# Editing a nanobody against a bacterial thioredoxin

Our target is a thioredoxin from the Patescibacteria group, a member of a family of small disulfide-exchange proteins. The site comprises the tryptophan beside its active-site cysteines and the neighbouring loops. The binder is a 118-residue nanobody, numbered sequentially rather than by an antibody scheme.

Target: MSLAVTSSNFSQEVLEFSGYVLVDFWANWCGPCQMLTPVIEEIEKENKVKVVKVDIDKDSQLAQKYNVNSIPTVLIFKNGQLQKNIIGFHSKQEYLSSISST

Starting nanobody: QVQLVESGGGLVRPGGSLRLSCAASGSSLSILFMGWYRQAPGKQRELVARIDIVGETDYADSVKGRFTISRDNAKNAVYLQMNSLKPEDTAVYYCNATVDDGDARFYWGQGTQVTVSS

Predicted structure:
């Protein structure tokens, strides 16, 4: 299970983390978001990146701060710095290639 | 592609009322939610009221009992009746629509100013 984050712990879990973090913006009513969940969990199990999930219905502030205008959207951070913004549903390989190119 | 057109903002005395209107237009609309957010000076944008396609509503605690959201599905329009306005309600009010377009996409109006001042 990926870690749920909000504005209250985002700095600790993402900005202060050394390494890659994939931030998955989602909502329960979003079908493509639910299809992405097993893809993201598989990436996390390979121990290459940390994965966190932001439920936009519980905290809309982060989506506004990072200009997330559609879901699913995955933000890729490295050492607390935003590297990529991946909009929409993608295959595991597409996420992995984005990490290796950053 | 969805365009949102807002109207109804203005200057009003404390205790007064305003009615905001917003209409969505676009070629292939599958709107899940419509609603209103607001942003006061120095603050983050916050949800005020949201209504889904079946009429279920969600209100910020600070406006419950004073504001009423309603929706006209045939017109893809949403209305916010704001009663018993307080200076704390002063903000730019943004219409929002959440559209099922393969992904869930969020569209925003340009905002309308509401000022509550004596």
């Amino acid at each position: 299970m990926s870690l749920a984050v909000t504005s209250s712990n985002f700095s600790q879990e993402v900005l202060e983390f050394s390494g890659y973090v994939l931030v998955d913006f989602w909502a329960n009513w979003c079908g493509p978001c639910q299809m992405l969940t097993p893809v993201i969990e598989e990436i996390e199990k390979e121990n290459k990146v940390k994965v966190v999930k932001v439920d936009i219905d519980k905290d809309s502030q982060l989506a506004q701060k990072y200009n997330v205008n559609s879901i699913p959207t995955v933000l890729i951070f490295k050492n607390g710095q935003l590297q990529k913004n991946i909009i929409g549903f993608h295959s595991k390989q597409e996420y992995l290639s984005s990490i290796s190119s950053t | 592609q969805v365009q949102l057109v807002e109207s109804g903002g203005g200057l009003v005395r404390p205790g007064g009322s305003l009615r905001l209107s917003c209409a969505a237009s676009g070629s292939s609309l599958s709107i899940l939610f419509m609603g209103w957010y607001r942003q006061a000076p120095g603050k983050q944008r916050e949800l005020v009221a949201r209504i889904d396609i079946v009429g279920e509503t969600d209100y910020a605690d600070s406006v419950k009992g004073r504001f009423t959201i309603s929706r006209d599905n045939a017109k893809n329009a949403v209305y916010l009746q704001m009663n018993s306005l307080k200076p704390e309600d002063t903000a730019v009010y943004y219409c929002n629509a959440t559209v099922d377009d393969g992904d869930a996409r969020f569209y925003w109006g340009q905002g309308t100013q509401v000022t509550v001042s004596s």

Every structure and every effect on binding here comes from computation, with no experiment behind it.

At the start, binder Phe33, Thr98, Ala104 and Phe106 surround target Trp29. Ala104 and Phe106, in the CDR3 loop, also form backbone hydrogen bonds with target Ile71 and Asn69, respectively, while binder Arg50 in CDR2 makes a salt bridge to target Asp57.

Each round edits the best nanobody so far, which we call the reference.

## Round 1: leucine 32 to isoleucine, arginine 50 to isoleucine, arginine 105 to leucine

This variant scores below the reference, and the model cannot place it confidently. Leu32, in CDR1, only grazes target Trp29, and Arg105 rests on target Ser70. The clearest chemical cost is at 50, where isoleucine cannot pair with target Asp57.

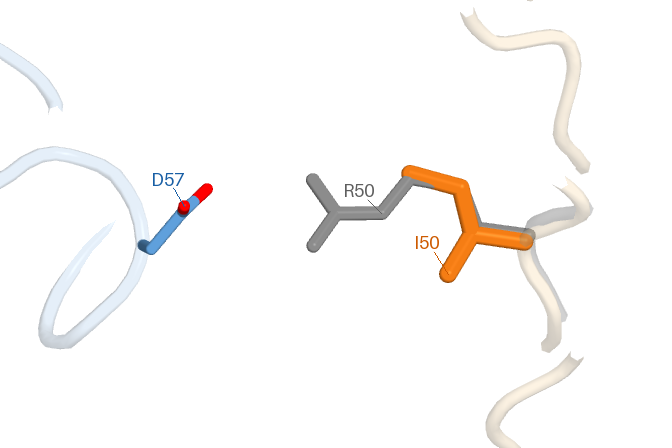
Arginine 50 to isoleucine near Asp57, overlaid on the reference pose, with the old side chain gray, the new orange and the target blue. Throughout, dashed lines are the polar contacts of just the one model drawn; the text goes by what most predictions agree on, which may be fewer bonds.

## Round 2: phenylalanine 33 to valine, aspartate 103 to glutamine

Predicted affinity falls, again without a reliable pose. Valine offers target Trp29 less surface than Phe33 does, while Asp103 merely brushes the target around Ile71 and Gly88. Either edit could be responsible.

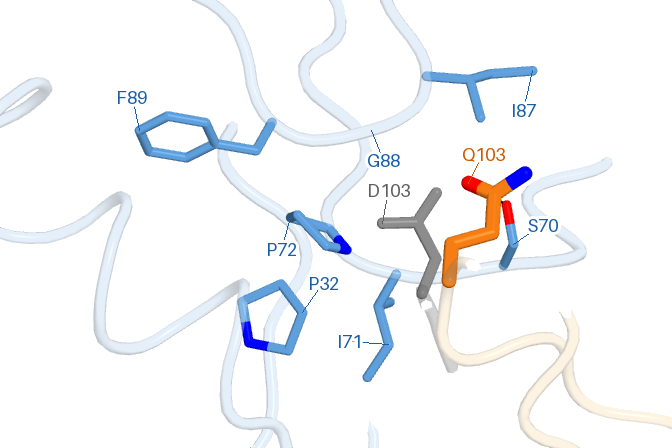
Aspartate 103 to glutamine near target Ile71, Pro72, Gly88 and Phe89.

## Round 3: phenylalanine 33 to histidine, threonine 98 to arginine, alanine 104 to serine

By the model, this nanobody is less likely to bind, and its position is uncertain. All three original residues lie against target Trp29. Their replacements are more polar, which probably suits that broad ring poorly.

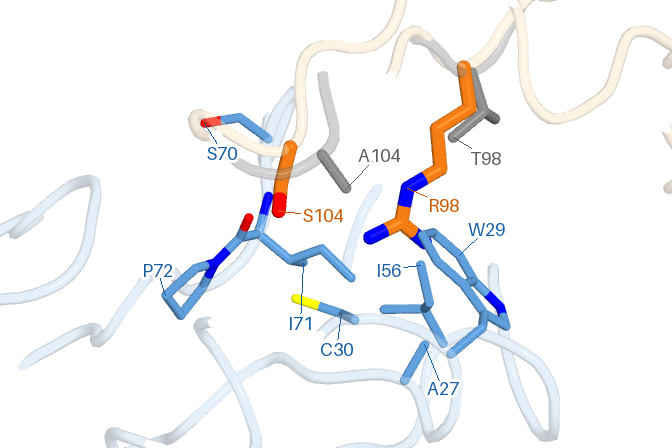
Alanine 104 to serine and threonine 98 to arginine near target Trp29 and Ile71, overlaid on the reference pose.

## Round 4: arginine 50 to isoleucine, aspartate 103 to leucine

The modelled interface deteriorates, leaving no dependable pose. Once more we remove the positive partner of target Asp57, and a hydrophobic residue at the lightly engaged position 103 does not rescue the design.

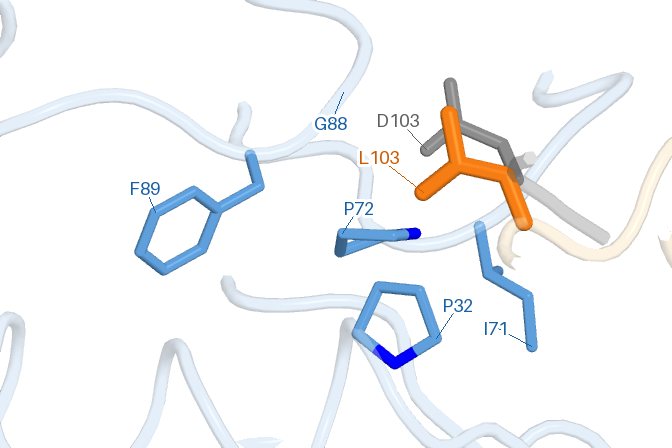
Aspartate 103 to leucine near target Pro72, Gly88 and Phe89, overlaid on the reference pose.

## Round 5: alanine 104 to leucine, phenylalanine 106 to arginine

The pair scores below the reference and yields no trustworthy placement. Ala104 sits against target Trp29 and Ile71; Phe106 touches both, along with Ile56, Asn69 and Ser70. Arginine would bring charge into that largely hydrophobic patch.

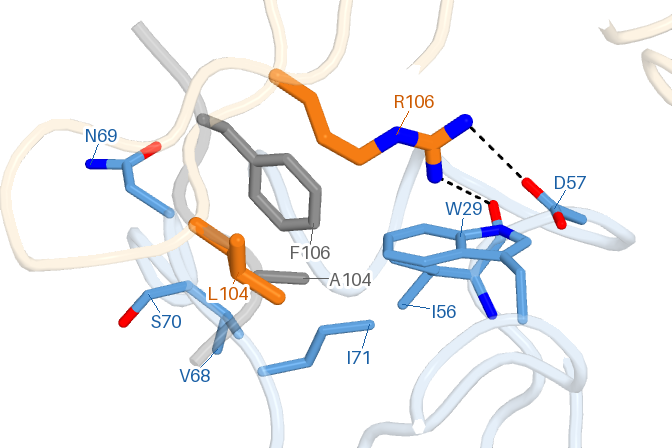
Phenylalanine 106 to arginine and alanine 104 to leucine near target Trp29, Ile56 and Ile71.

## Round 6: leucine 32 to tyrosine, aspartate 103 to proline, alanine 104 to phenylalanine

Predicted affinity rises sharply, and this becomes the reference. Phe104 keeps the backbone bond to target Ile71 and now covers Cys30 as well as Trp29. Pro103 settles against target Ile87, where aspartate made no such contact, and may stiffen the loop. Tyr32 has no consistent target partner. Better nonpolar packing by CDR3 is a plausible explanation, though the three edits share the credit.

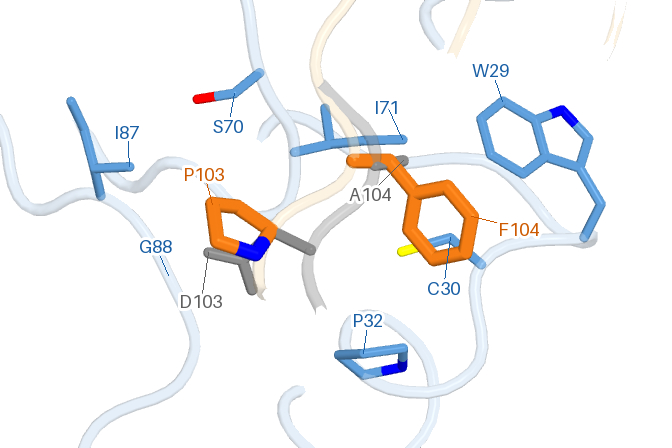
Alanine 104 to phenylalanine and aspartate 103 to proline near target Trp29, Cys30 and Ile87.

## Round 7: threonine 98 to methionine, proline 103 to methionine, phenylalanine 106 to valine

The modelled interface deteriorates badly, and no clear pose emerges. These positions meet target Trp29, Ile87 and the Ile56–Ile71 patch, respectively. All the replacements are nonpolar, so shape probably matters too: methionine is flexible, and valine much shorter than phenylalanine.

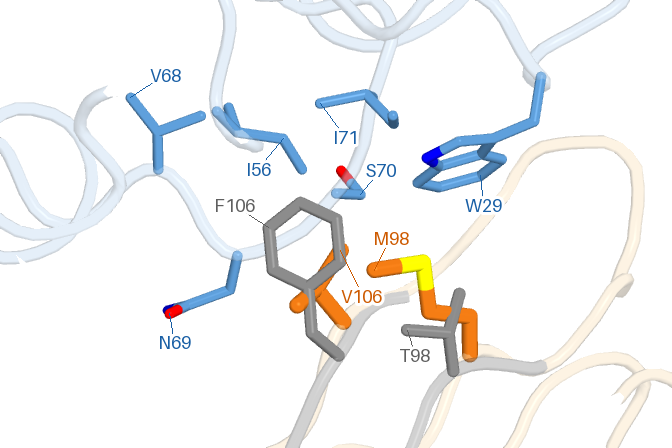
Phenylalanine 106 to valine and threonine 98 to methionine near target Trp29, Ile56 and Ile71.

## Round 8: phenylalanine 33 to isoleucine, aspartate 52 to phenylalanine

This design is more likely to bind, by the model, so we carry both edits forward. Phe33 no longer has a steady target contact, and Ile33 makes none either. In CDR2, however, an unengaged aspartate gives way to a ring lying against target Trp29, the likelier source of the gain.

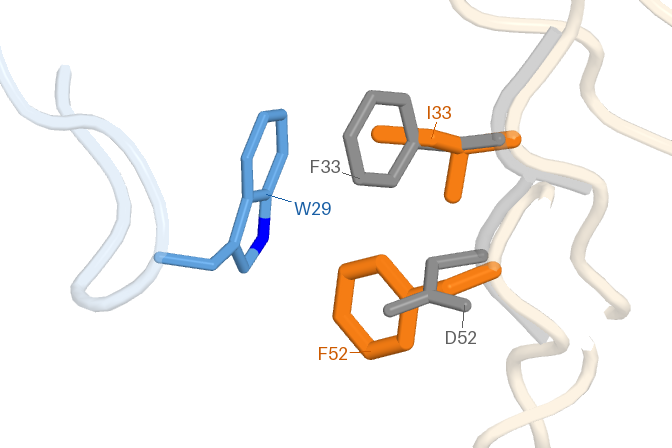
Phenylalanine 33 to isoleucine and aspartate 52 to phenylalanine beside target Trp29.

## Round 9: threonine 98 to arginine, phenylalanine 106 to tryptophan

The variant scores far below the reference and cannot be positioned with confidence. Arginine puts a long, charged chain where threonine meets target Trp29. Tryptophan may be too bulky for Phe106's place among target Ile56, Val68 and Ile71.

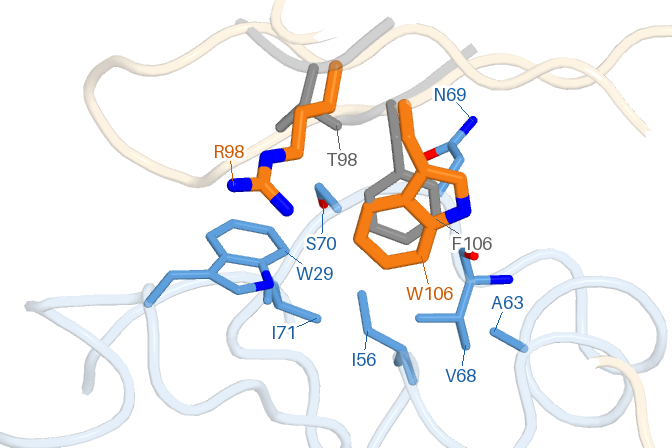
Phenylalanine 106 to tryptophan and threonine 98 to arginine near target Trp29, Val68 and Ile71.

## Round 10: arginine 50 to tyrosine, phenylalanine 106 to tyrosine

Predicted affinity falls steeply, with the pose unresolved. Arg50 at this stage both touches target Trp29 and pairs with Asp57, and tyrosine cannot supply the charge. At 106, the added hydroxyl may lack room or a bonding partner.

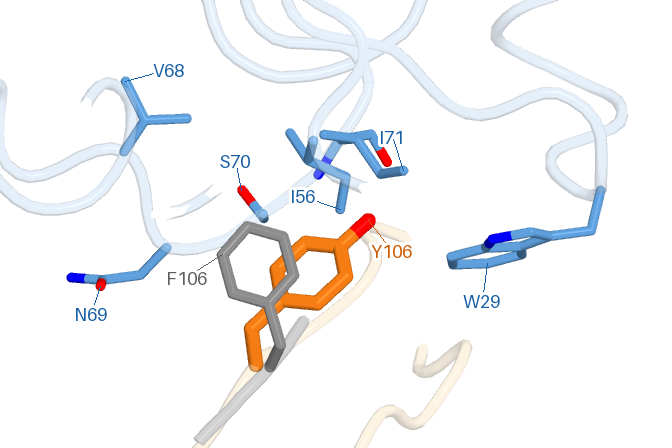
Phenylalanine 106 to tyrosine near target Ile56, Val68 and Ile71, overlaid on the reference pose.

## Round 11: phenylalanine 52 to methionine, threonine 98 to phenylalanine, phenylalanine 104 to isoleucine

By the model, binding becomes much less likely. Met52 loses target Trp29, and Ile104 trades packing against Cys30 for Ile71 while keeping its backbone bond. Phe98 reaches target Ile56 as well as Trp29, but an extra contact does not guarantee a better fit.

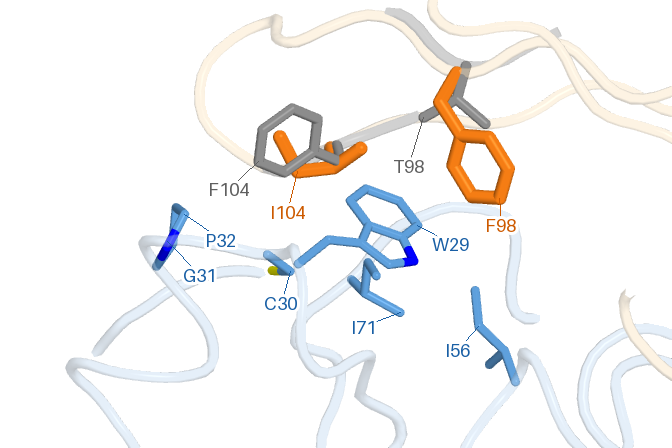
Phenylalanine 104 to isoleucine and threonine 98 to phenylalanine near target Trp29, Cys30 and Ile56.

## Round 12: aspartate 100 to tyrosine, glycine 102 to aspartate

The modelled interface deteriorates markedly. Neither original CDR3 residue steadily touches the target, and afterwards Tyr100 only skims target Pro32. The contacts do not explain this result; perhaps the loop needs glycine's flexibility.

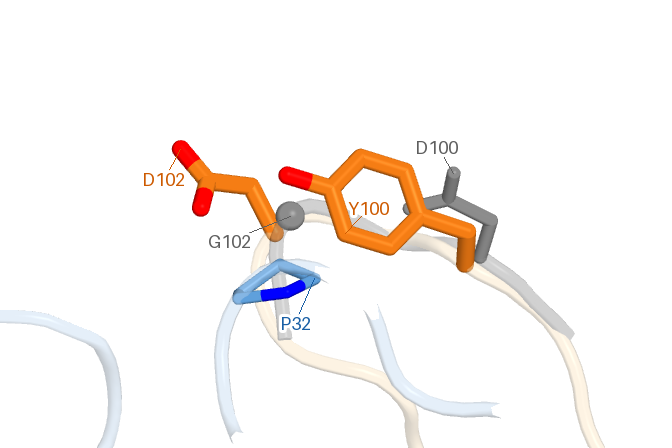
Aspartate 100 to tyrosine and glycine 102 to aspartate, with target Pro32.

## Round 13: arginine 50 to lysine, phenylalanine 106 to histidine

This combination scores far below the reference, without a credible pose. Lysine keeps the charge but lacks arginine's forked tip for engaging target Asp57. Histidine keeps a ring, but offers target Ile56 and Ile71 a smaller, more polar one.

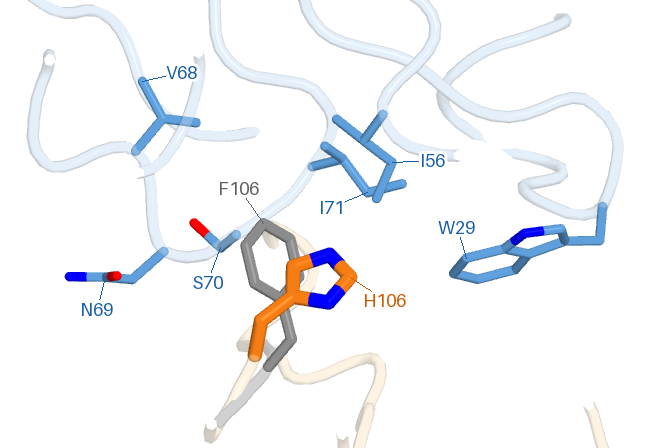
Phenylalanine 106 to histidine near target Ile56 and Ile71, overlaid on the reference pose.

## Round 14: leucine 29 to glycine, threonine 98 to valine

The modelled interface improves, giving us a new reference. Binder position 29, in CDR1, has no steady target contact before or after. Valine swaps threonine's hydroxyl for a methyl, plausibly a better neighbour for target Trp29.

Other contacts shift too. Binder Tyr32 and Phe106 now touch Trp29, and framework Gln44 moves from target Asp59 to Gln61. Hydrogen bonds from binder Tyr37 to target Asp57 and from binder Arg45 to target Ser60 disappear. Either edit might drive this adjustment.

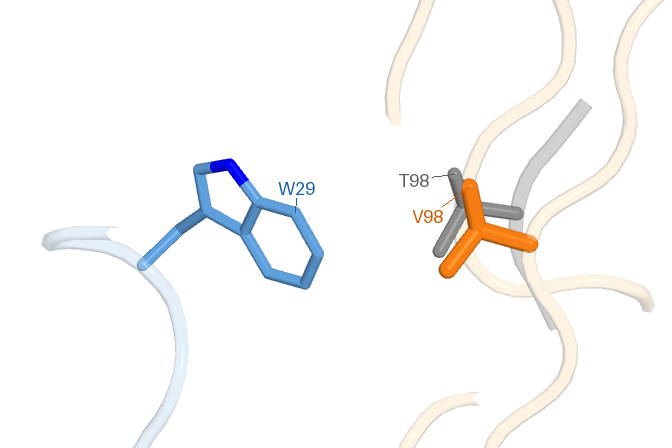
Threonine 98 to valine beside target Trp29.

## Round 15: phenylalanine 52 to methionine, arginine 105 to asparagine

Predicted affinity falls. Asn105 gains a hydrogen bond to target Ser70, which Arg105 only brushes in the reference, and Met52 still reaches target Trp29. The contacts show no obvious loss, though methionine may cover that ring less well than phenylalanine.

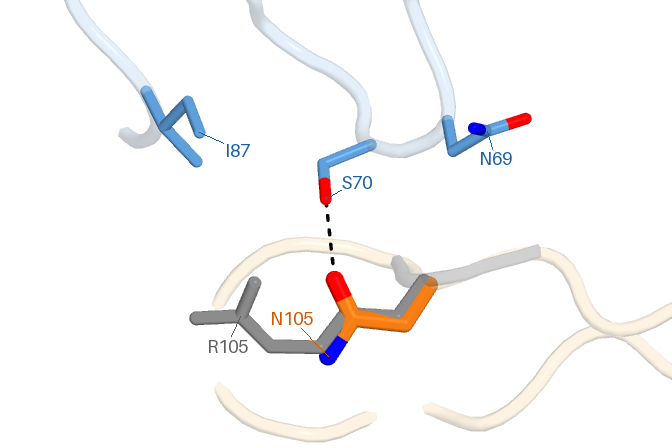
Arginine 105 to asparagine near target Asn69, Ser70 and Ile87.

## Round 16: valine 98 to isoleucine, phenylalanine 106 to arginine

The model makes this variant less likely to bind. Ile98 stays against target Trp29. Arg106 keeps the backbone bond to target Asn69 but loses all of phenylalanine's packing, suggesting that the bond alone is not enough.

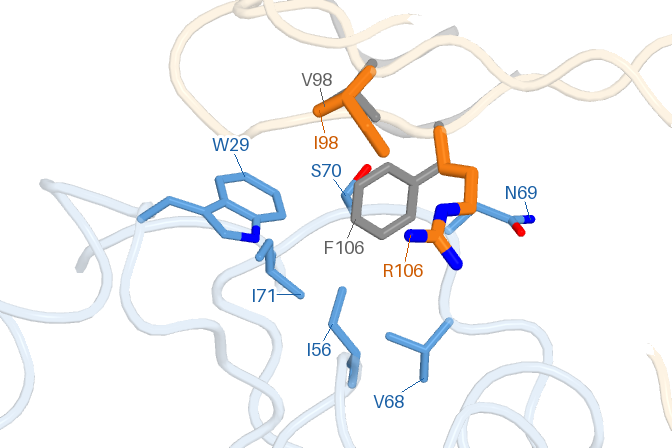
Phenylalanine 106 to arginine and valine 98 to isoleucine near target Trp29, Asn69 and Ile71.

## Round 17: serine 30 to isoleucine, phenylalanine 104 to leucine

These edits score below the reference. Binder position 30 remains unengaged, Leu104 retains target Trp29, Cys30 and the Ile71 backbone bond, and binder Arg105 gains packing against Ser70. Contacts alone cannot explain the decline; a flat ring may simply fit better.

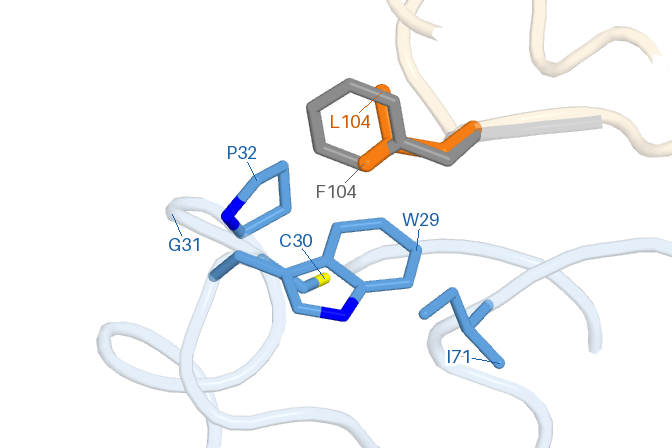
Phenylalanine 104 to leucine near target Trp29, Cys30 and Ile71.

## Round 18: isoleucine 33 to threonine, arginine 50 to leucine, phenylalanine 104 to tryptophan

Predicted affinity falls a long way, and the pose becomes uncertain. Ile33, which by now lies against target Trp29, turns more polar. Leucine cannot form the salt bridge to target Asp57, and tryptophan may crowd the space beside Cys30.

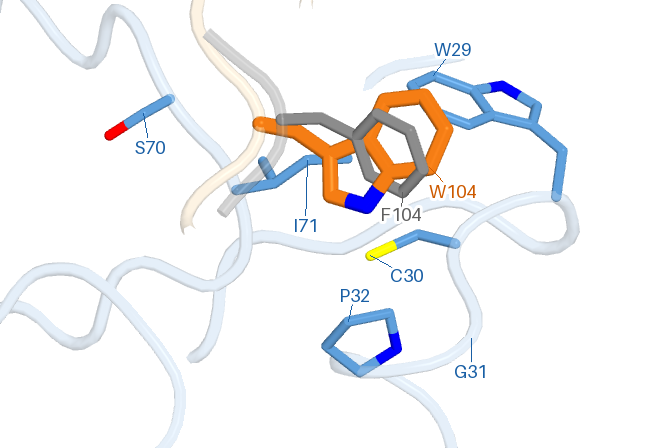
Phenylalanine 104 to tryptophan near target Trp29 and Cys30, overlaid on the reference pose.

## What this target wants

The best design comes from round 14 and includes the edits of rounds 6 and 8. It scores far above the start, with a confidently predicted interface.

Final nanobody: QVQLVESGGGLVRPGGSLRLSCAASGSSGSIYIMGWYRQAPGKQRELVARIFIVGETDYADSVKGRFTISRDNAKNAVYLQMNSLKPEDTAVYYCNAVVDDGPFRFYWGQGTQVTVSS

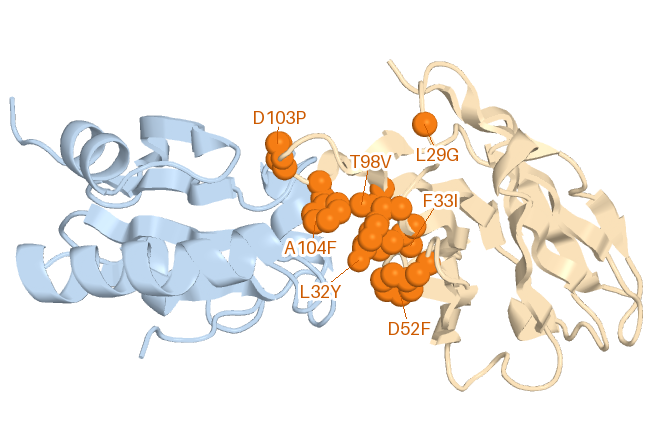
The final complex, with the target pale blue, the binder pale orange and side chains differing from the start as orange spheres.

The predictions favor enclosing target Trp29 with aromatic and aliphatic binder side chains: Tyr32, Ile33, Phe52, Val98, Phe104 and Phe106. They favor phenylalanine at both 104 and 106, which pairs packing with backbone bonds to target Ile71 and Asn69. Binder Pro103 covers target Ile87, while Arg50 and Gln44 supply polar partners for target Asp57 and Gln61.

Because edits always come in groups, each individual preference is an inference. Still, the predictions argue against replacing Arg50, putting long or bulky side chains at 98, or exchanging the phenylalanines at 52, 104 and 106, even for other rings at the last two. They also urge caution at the CDR3 tip, where edits can be costly with hardly any direct contact.